The starting design was a helical minibinder of 78 residues, and it had no well-defined position on its target, a putative pre-16S rRNA nuclease from Alphaproteobacteria. All structures and outcomes described here were computed, and none was measured in an assay.

Target sequence: MSIVALEDLPGHMPKGTTLAGLDLGTKTIGVAISDLGLTLASPRGVIRRAKFSKDADALLKLLAEQQVSGIVIGLPINMDGSQGPRAQATRAFVRNMEPLTELPFAFWDERLSTVAAERALIGMDVSRARRAERIDAAAAAFILQGALDRLSSL

Starting binder: DDEEDEKFDRLIALLLLIFRLIYHAERILEKGGSKSIAEKIRDEMREVLAKMDDSVSKELREFFEELLRQIEAYIRSQ

The predicted pose of the binder on its target:
């Protein structure tokens, strides 16, 4: 498995496969999947976190079912450019995935094109548990969509 | 209930389209683009605007409407 620049990710992907987007949280991993044309992201669901080995197994099974050949994972860098605990946890997660899969990972700087989407999602009323999980999956979709838009503009 | 879940799913799909169009429109205005590409973005923005309801914040709607006016002006200048 390799960590690659986002721009290099398509070169590692066979035709007829998709990208996944991940939003790594403390309790969940939000998952989104692209279309085959690598233009539109859709929320797919969440993995409720338990321990790393079970989380990784569940994630990799889901990605294989969805014909995924590359992964974009959000990197929550602080607005001032510093890397806090969430960013470090994200990097650690990717390092721990390295021996378990051949899928390439690319980081997506969450400060970029998802700020307005995150503000809209934060402002939504989450009075029901089902909406909380949908919000986590939607966050992954906004991460993935930002990356897809960047790739289409190169 | 199922109706509320459907409304939420539609809103998320709409927001994804909105942000995709914002990204591409801003790149046209900043970097330039062909008239035909700008016209396609304009048409898609008009379709998305027609689908918006009160679940989209007023601030986001107003930003999107202003961006559409800028794309329309860009097209006229080409």
């Amino acid at each position: 498995m390799s960590i690659v620049a986002l721009e290099d990710l398509p070169g590692h992907m066979p035709k007829g496969t998709t990208l996944a987007g991940l939003d790594l949280g403390t309790k969940t991993i939000g998952v989104a999947i692209s279309d085959l044309g690598l233009t539109l992201a859709s929320p797919r669901g969440v993995i409720r976190r338990a321990k790393f080995s079970k989380d990784a197994d569940a994630l990799l099974k889901l990605l294989a079912e969805q014909q995924v050949s590359g992964i974009v994972i959000g990197l929550p860098i602080n607005m001032d450019g510093s890397q806090g605990p969430r960013a470090q946890a994200t990097r650690a997660f990717v390092r721990n995935m390295e021996p378990l899969t051949e899928l390439p990972f690319a980081f997506w700087d969450e400060r970029l094109s998802t700020v307005a989407a995150e503000r809209a999602l934060i402002g939504m009323d989450v009075s029901r548990a089902r909406r909380a999980e949908r919000i986590d999956a939607a966050a992954a979709a906004f991460i993935l969509q930002g990356a897809l838009d960047r790739l289409s503009s190169l | 209930d199922d109706e509320e879940d459907e409304k939420f799913d539609r809103l998320i799909a709409l927001l994804l389209l909105i942000f995709r169009l914002i990204y591409h429109a801003e790149r046209i205005l900043e970097k330039g683009g062909s008239k035909s590409i700008a016209e396609k973005i304009r048409d898609e923005m008009r379709e998305v605007l027609a689908k918006m309801d009160d679940s989209v914040s007023k601030e986001l709607r107003e930003f999107f409407e202003e961006l559409l006016r800028q794309i329309e002006a860009y097209i006229r200048s080409q």

The first design, D2Y+F8I, underperformed the starting binder in silico. Both edits lay in the binder's first helix, one trading an acid for an aromatic ring and the other a ring for a branched aliphatic side chain. Neither version docked convincingly, so contacts could not explain the difference. The starting design remained the current lead.

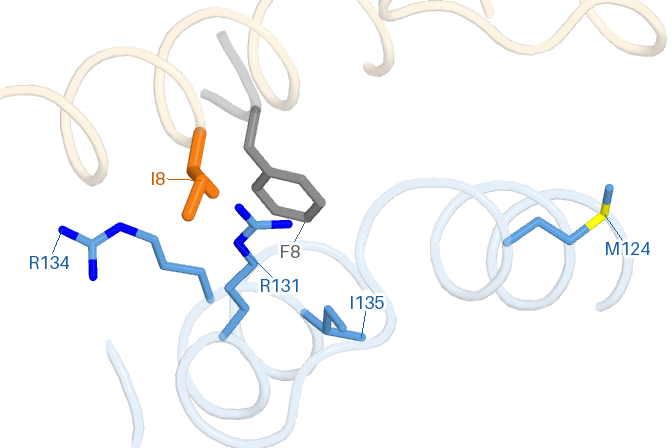
F8I is shown near target M124, R131, R134 and I135, with the old side chain gray, the new one orange and target residues blue. Each close-up shows one of several predicted models, with close polar atoms joined by dashes; the description keeps to bonds found in a majority of the models.

F19K+E59D brought a large predicted gain and became the current lead. The binder now had a defined pose, in which K19, on helix 1, lay against target F142 and Q145, while D59, on helix 3, only grazed target R119. Lysine can rest its hydrocarbon stem on an aromatic ring and keep its charged tip in water, which may have suited this partly polar site better than phenylalanine. The two edits were not tested separately.

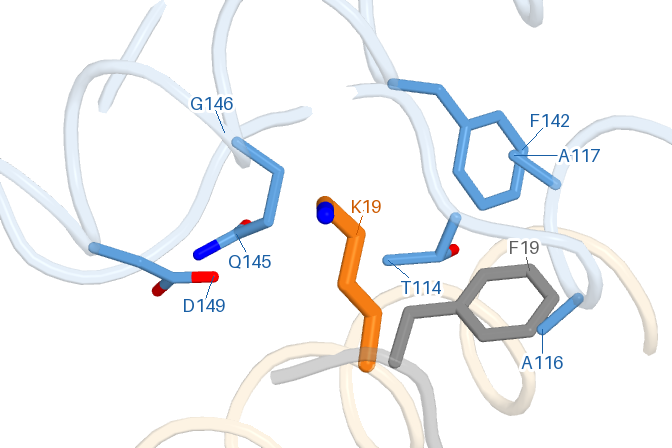
F19K is shown with target residues including T114, F142 and Q145.

E4K+F8Y was predicted to diminish binding sharply, and the defined pose disappeared. In the current lead, binder F8 nestled among target M124, R131, R134 and I135, and E4 lightly touched target R131. Tyrosine may have pushed a hydroxyl into a site suited to a nonpolar ring, while lysine brought positive charge toward an arginine. Either could have been responsible.

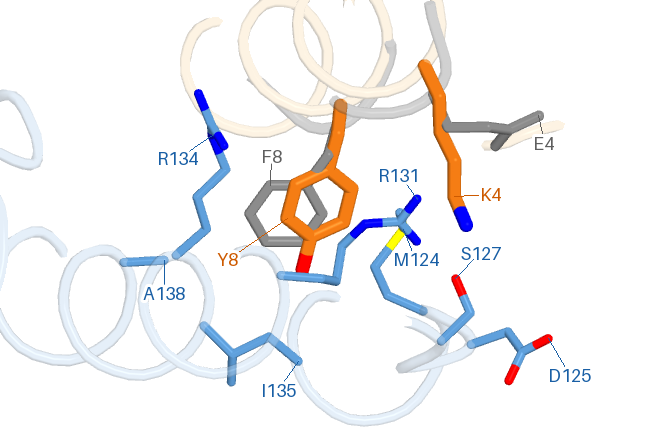
F8Y+E4K is laid onto the earlier design's pose, near target M124, R131, R134 and I135.

With L17K+I37K, the modelled interface improved, and both edits were carried forward. Binder L17 had only brushed the target's loop residue L40, whereas the longer K17 lay against it. K37, on helix 2, made no lasting target contact, like the isoleucine before it. Elsewhere, binder F8 exchanged target M124 for I122, I12 also reached I122, and R20 met target D149. The gain could have come from these adjustments or from a more polar binder surface.

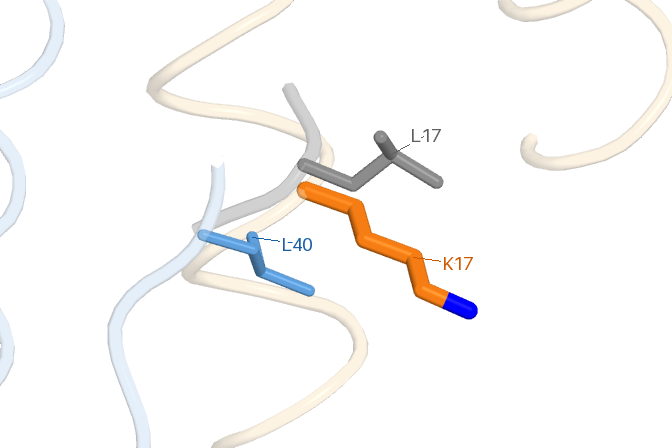
L17K is shown beside target L40.

D5L+E44L produced a large predicted loss. Binder D5, near the start of helix 1, had formed salt bridges with target R130, R131 and R134. Leucine still touched the latter two but could not pair with their charges, and a new salt bridge from binder R20 to target D149 did not compensate. Position 44, on helix 2, stayed clear of the target. The lost charge pairing was the likeliest cause, although an effect of L44 on the binder itself could not be excluded.

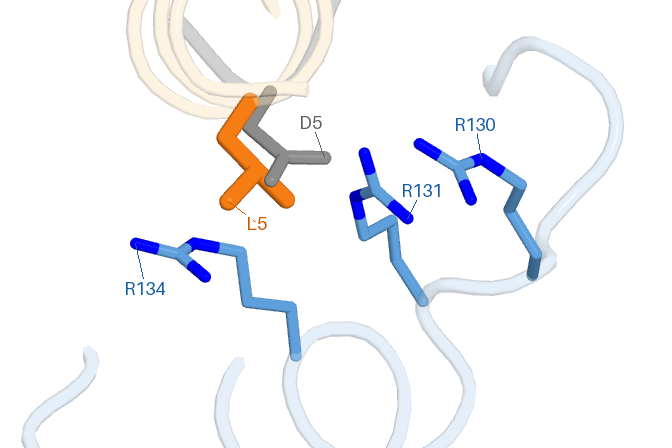
D5L is shown with target R130, R131 and R134.

L15Q+R20Q underperformed the current lead by a wide margin in silico. In the middle of helix 1, L15 had rested on target L121 and F142, and its replacement set a polar amide against A120 and F142. Binder R20 had spanned target T39 and D149, while Q20 made only a hydrogen bond to the T39 backbone. Binder K17 also lost target L40. One hydrogen bond was probably poor payment for weaker hydrophobic cover and the removal of a positive charge near an acid.

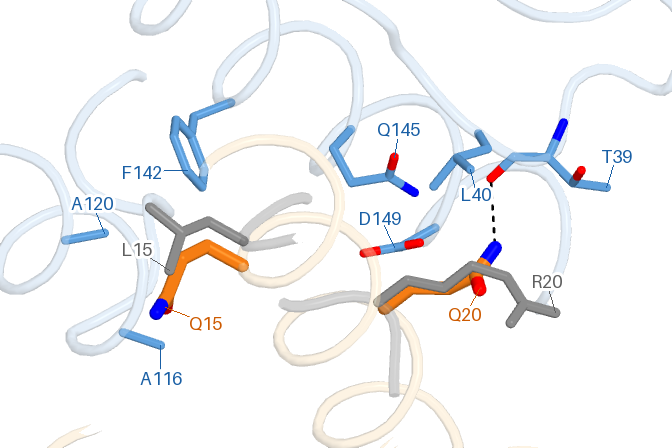
R20Q+L15Q is shown with target residues including T39, A120, F142 and D149.

Under Y23R+L60D, the modelled interface deteriorated severely, leaving no reliable pose. Binder Y23, toward the far end of helix 1, had lain against target D149 and S153 and hydrogen-bonded to the serine. Arginine might have paired with D149, but it lacked the rigid ring. L60, on helix 3, had made only slight contact with target L121, yet an aspartate there could have been costly to bury or unsettled the binder's helices.

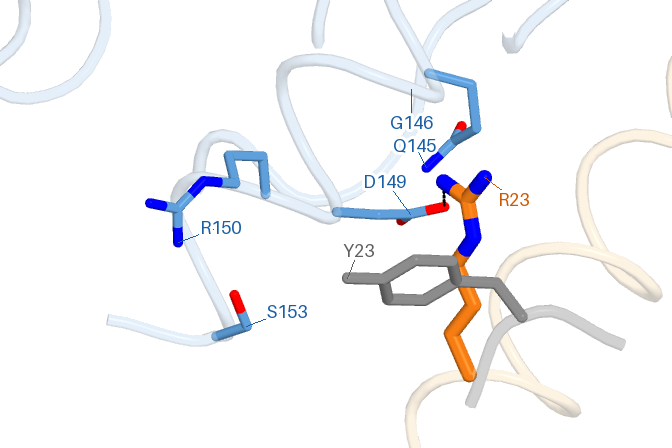
Y23R is shown with target residues including D149, R150 and S153.

F8V+D9E was predicted to diminish binding greatly. Binder F8 had reached target I122, V126, R134 and I135, whereas the small valine touched only A129 and I135. E9 preserved the salt bridge that D9 had made with target R134, but the pose shifted and binder K19 lost its salt bridge to target E118. Since the charge at position 9 survived, the missing ring seemed the stronger suspect.

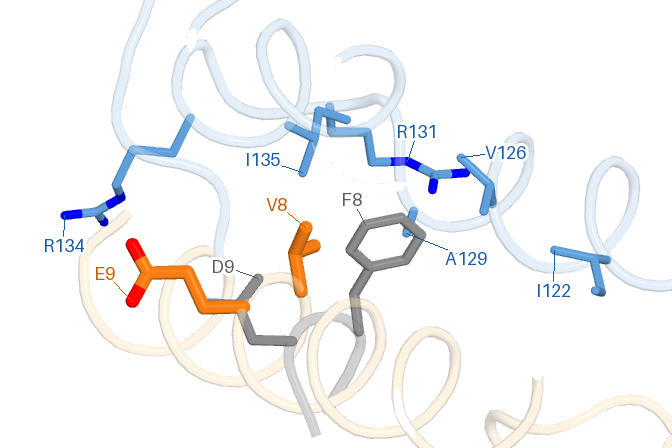
F8V+D9E is shown with target residues including I122, V126, A129, R134 and I135.

A large predicted loss came with F8L+L16V. Of the target residues around the binder's phenylalanine, leucine retained only R134. Two turns along the helix, L16 had fitted against target A141, F142 and Q145, and the shorter valine no longer reached A141. Both edits kept a hydrophobic side chain, which suggested that size and shape mattered as well.

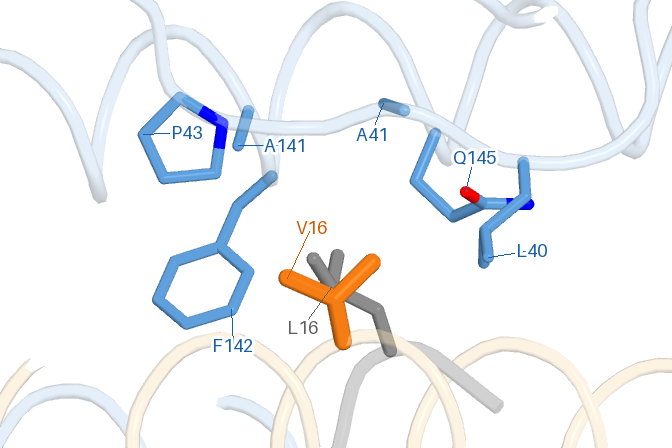
L16V is shown with target residues including A141, F142 and Q145.

F8M+L16P fell far behind the current lead in silico, with no dependable pose. Methionine offered a flexible chain in place of the flat ring at binder position 8. Proline removed the leucine that met target A141, F142 and Q145, and it also lacks the backbone NH needed within a helix. It probably distorted the main binding helix, so this design said little about methionine alone.

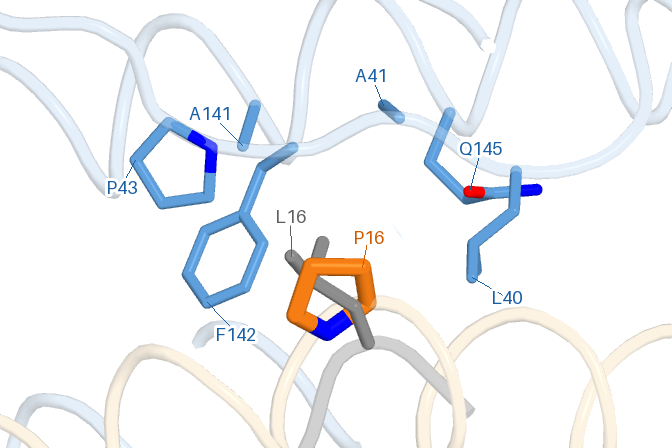
L16P is shown with target residues including A141, F142 and Q145.

For D9Q+L16I, the modelled interface deteriorated markedly. The neutral Q9 gave up the salt bridge to target R134 and found no stable partner. Binder I16 touched the same target residues as leucine had, although F8 and I12 both slipped off target I122. The lost charge offered the simplest explanation, but isoleucine, branched close to the backbone like valine, may also have suited the helix less well.

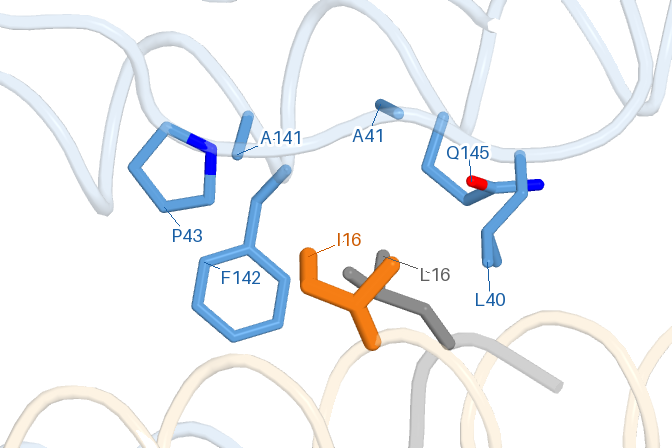
L16I is shown with target residues including A141, F142 and Q145.

D5E+Y23E led to a steep predicted loss, and the binder no longer docked convincingly. E5 kept the charge that faced target R130, R131 and R134, though on a longer side chain. E23 removed the ring that lay against target D149 and S153 and put an acid near an acid. That repulsion looked the more damaging change, but the longer reach at position 5 was not tested alone.

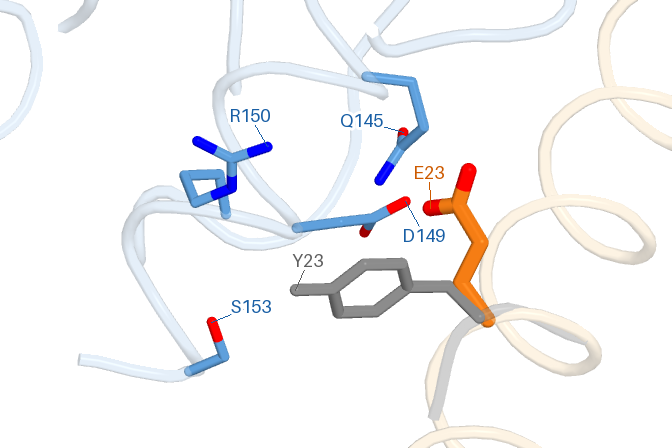
Y23E is laid onto the earlier design's pose, near target Q145, D149, R150 and S153.

K19P+Y23D was predicted to diminish binding drastically and also left the pose unresolved. Binder K19 had lain along target F142 and Q145 and formed a salt bridge with E118. Proline could supply neither that reach nor that charge, and it threatened to kink helix 1. D23 again replaced the tyrosine ring with a negative charge near target D149.

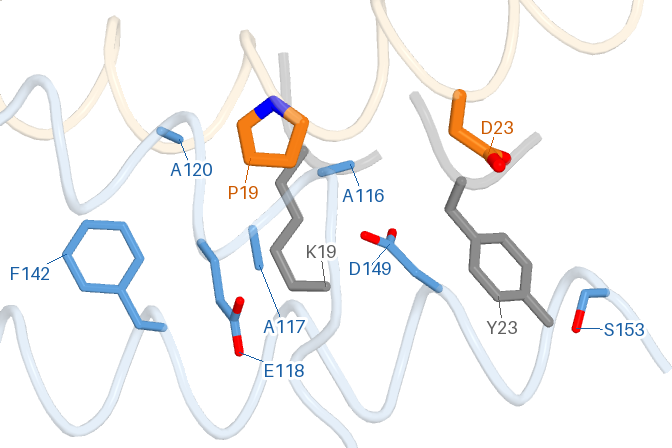
K19P+Y23D is shown with target residues including E118, F142, D149 and S153.

S57P+F63Y was predicted to boost binding and became the current lead. In the binder loop before helix 3, S57 had made no persistent target contact, whereas P57 sat against target A120. Here proline could add a small nonpolar surface and stiffen a loop without interrupting a helix. Position 63, on helix 3, stayed off the target with either ring, so any contribution was probably indirect. Binder F8 and L11 gained target M124 and L15 gained A120, while the contacts with target I122 and the salt bridge from K19 to E118 were lost.

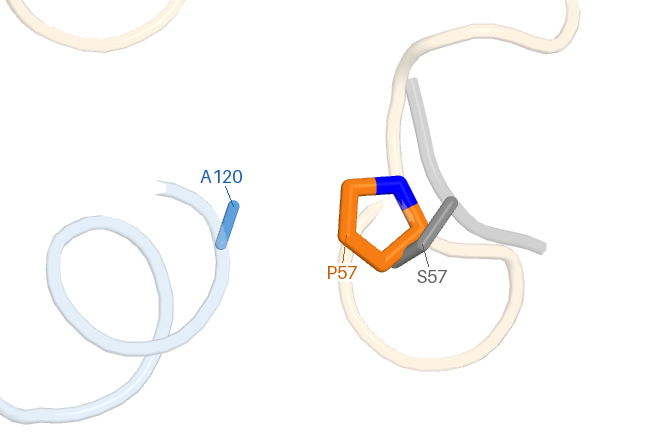
S57P is shown beside target A120.

D5L+E44L, now applied to this current lead, again underperformed in silico, though by less than before. Binder L5 stayed against target R130 and R134 but lost the aspartate's salt bridges to both, and L44 again had no target partner. Binder R20 gained a hydrogen bond to the backbone of target T39. The repeated result supported the inference that touching these arginines was no substitute for balancing their charge.

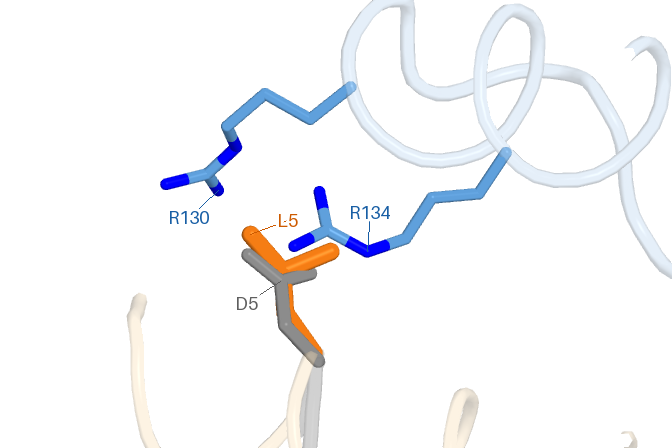
D5L is shown with target R130 and R134.

With D9S+L11F, the modelled interface deteriorated. The short, neutral S9 lost the salt bridge to target R134, as glutamine had. On the same helix, the bulkier F11 met target D125 where leucine had met M124, a less natural partner for a nonpolar side chain. Binder F8 and I12 regained target I122, but F8 lost M124 and R131, and D5 lost its salt bridge to target R130. Either edit could have disturbed this end of the interface.

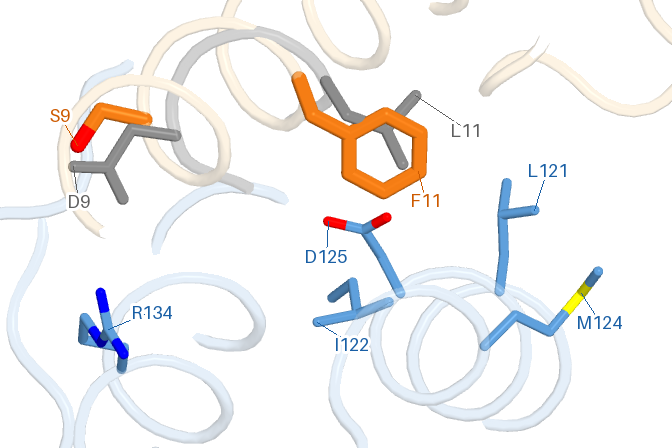
L11F+D9S is shown with target residues including M124, D125 and R134.

The best design overall therefore carried F19K+E59D, L17K+I37K and S57P+F63Y. It far outperformed the starting binder in silico and had a confidently predicted interface.

Final binder: DDEEDEKFDRLIALLLKIKRLIYHAERILEKGGSKSKAEKIRDEMREVLAKMDDSVPKDLREYFEELLRQIEAYIRSQ

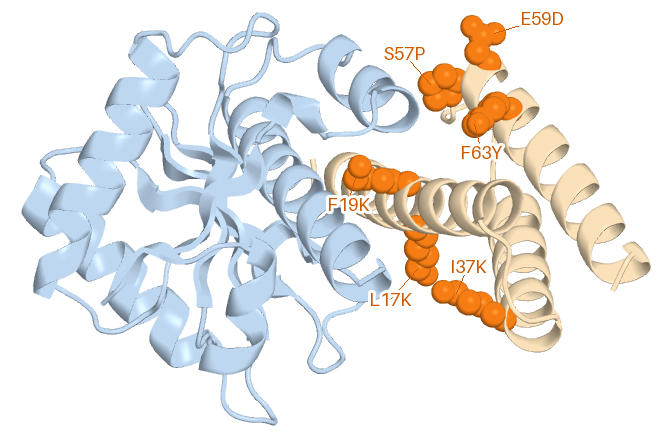
The whole final complex is shown with the target pale blue, the binder pale orange and side chains that differ from the start as orange spheres.

For this target, the predictions favored one long, unbroken binder helix with an acidic start, a hydrophobic middle and a more polar far end. Binder E4, D5 and D9 supplied acids for target R128, R130, R131 and R134. F8 set an aromatic ring against target M124, I135 and the neighboring arginines, while L11, I12, L15 and L16 gave aliphatic cover to target P43, A120, M124, A138, A141 and F142. Further along, the long stems of binder K17, K19 and R20 met target L40, F142 and T39 respectively, with K19 also hydrogen-bonding to target T114. Binder Y23 and H24 hydrogen-bonded to target S153 and S152, and the nonpolar P57 and L60 covered target A116, A117 and A120.

The predictions disfavored removing the acids at binder positions 4, 5 and 9, replacing F8, L16 or Y23, putting polar groups at 15 or 60, and introducing proline within helix 1. Because every edit was tested alongside another, these preferences remained inferences, best supported at positions 5, 8, 9, 16 and 23, where predicted losses recurred.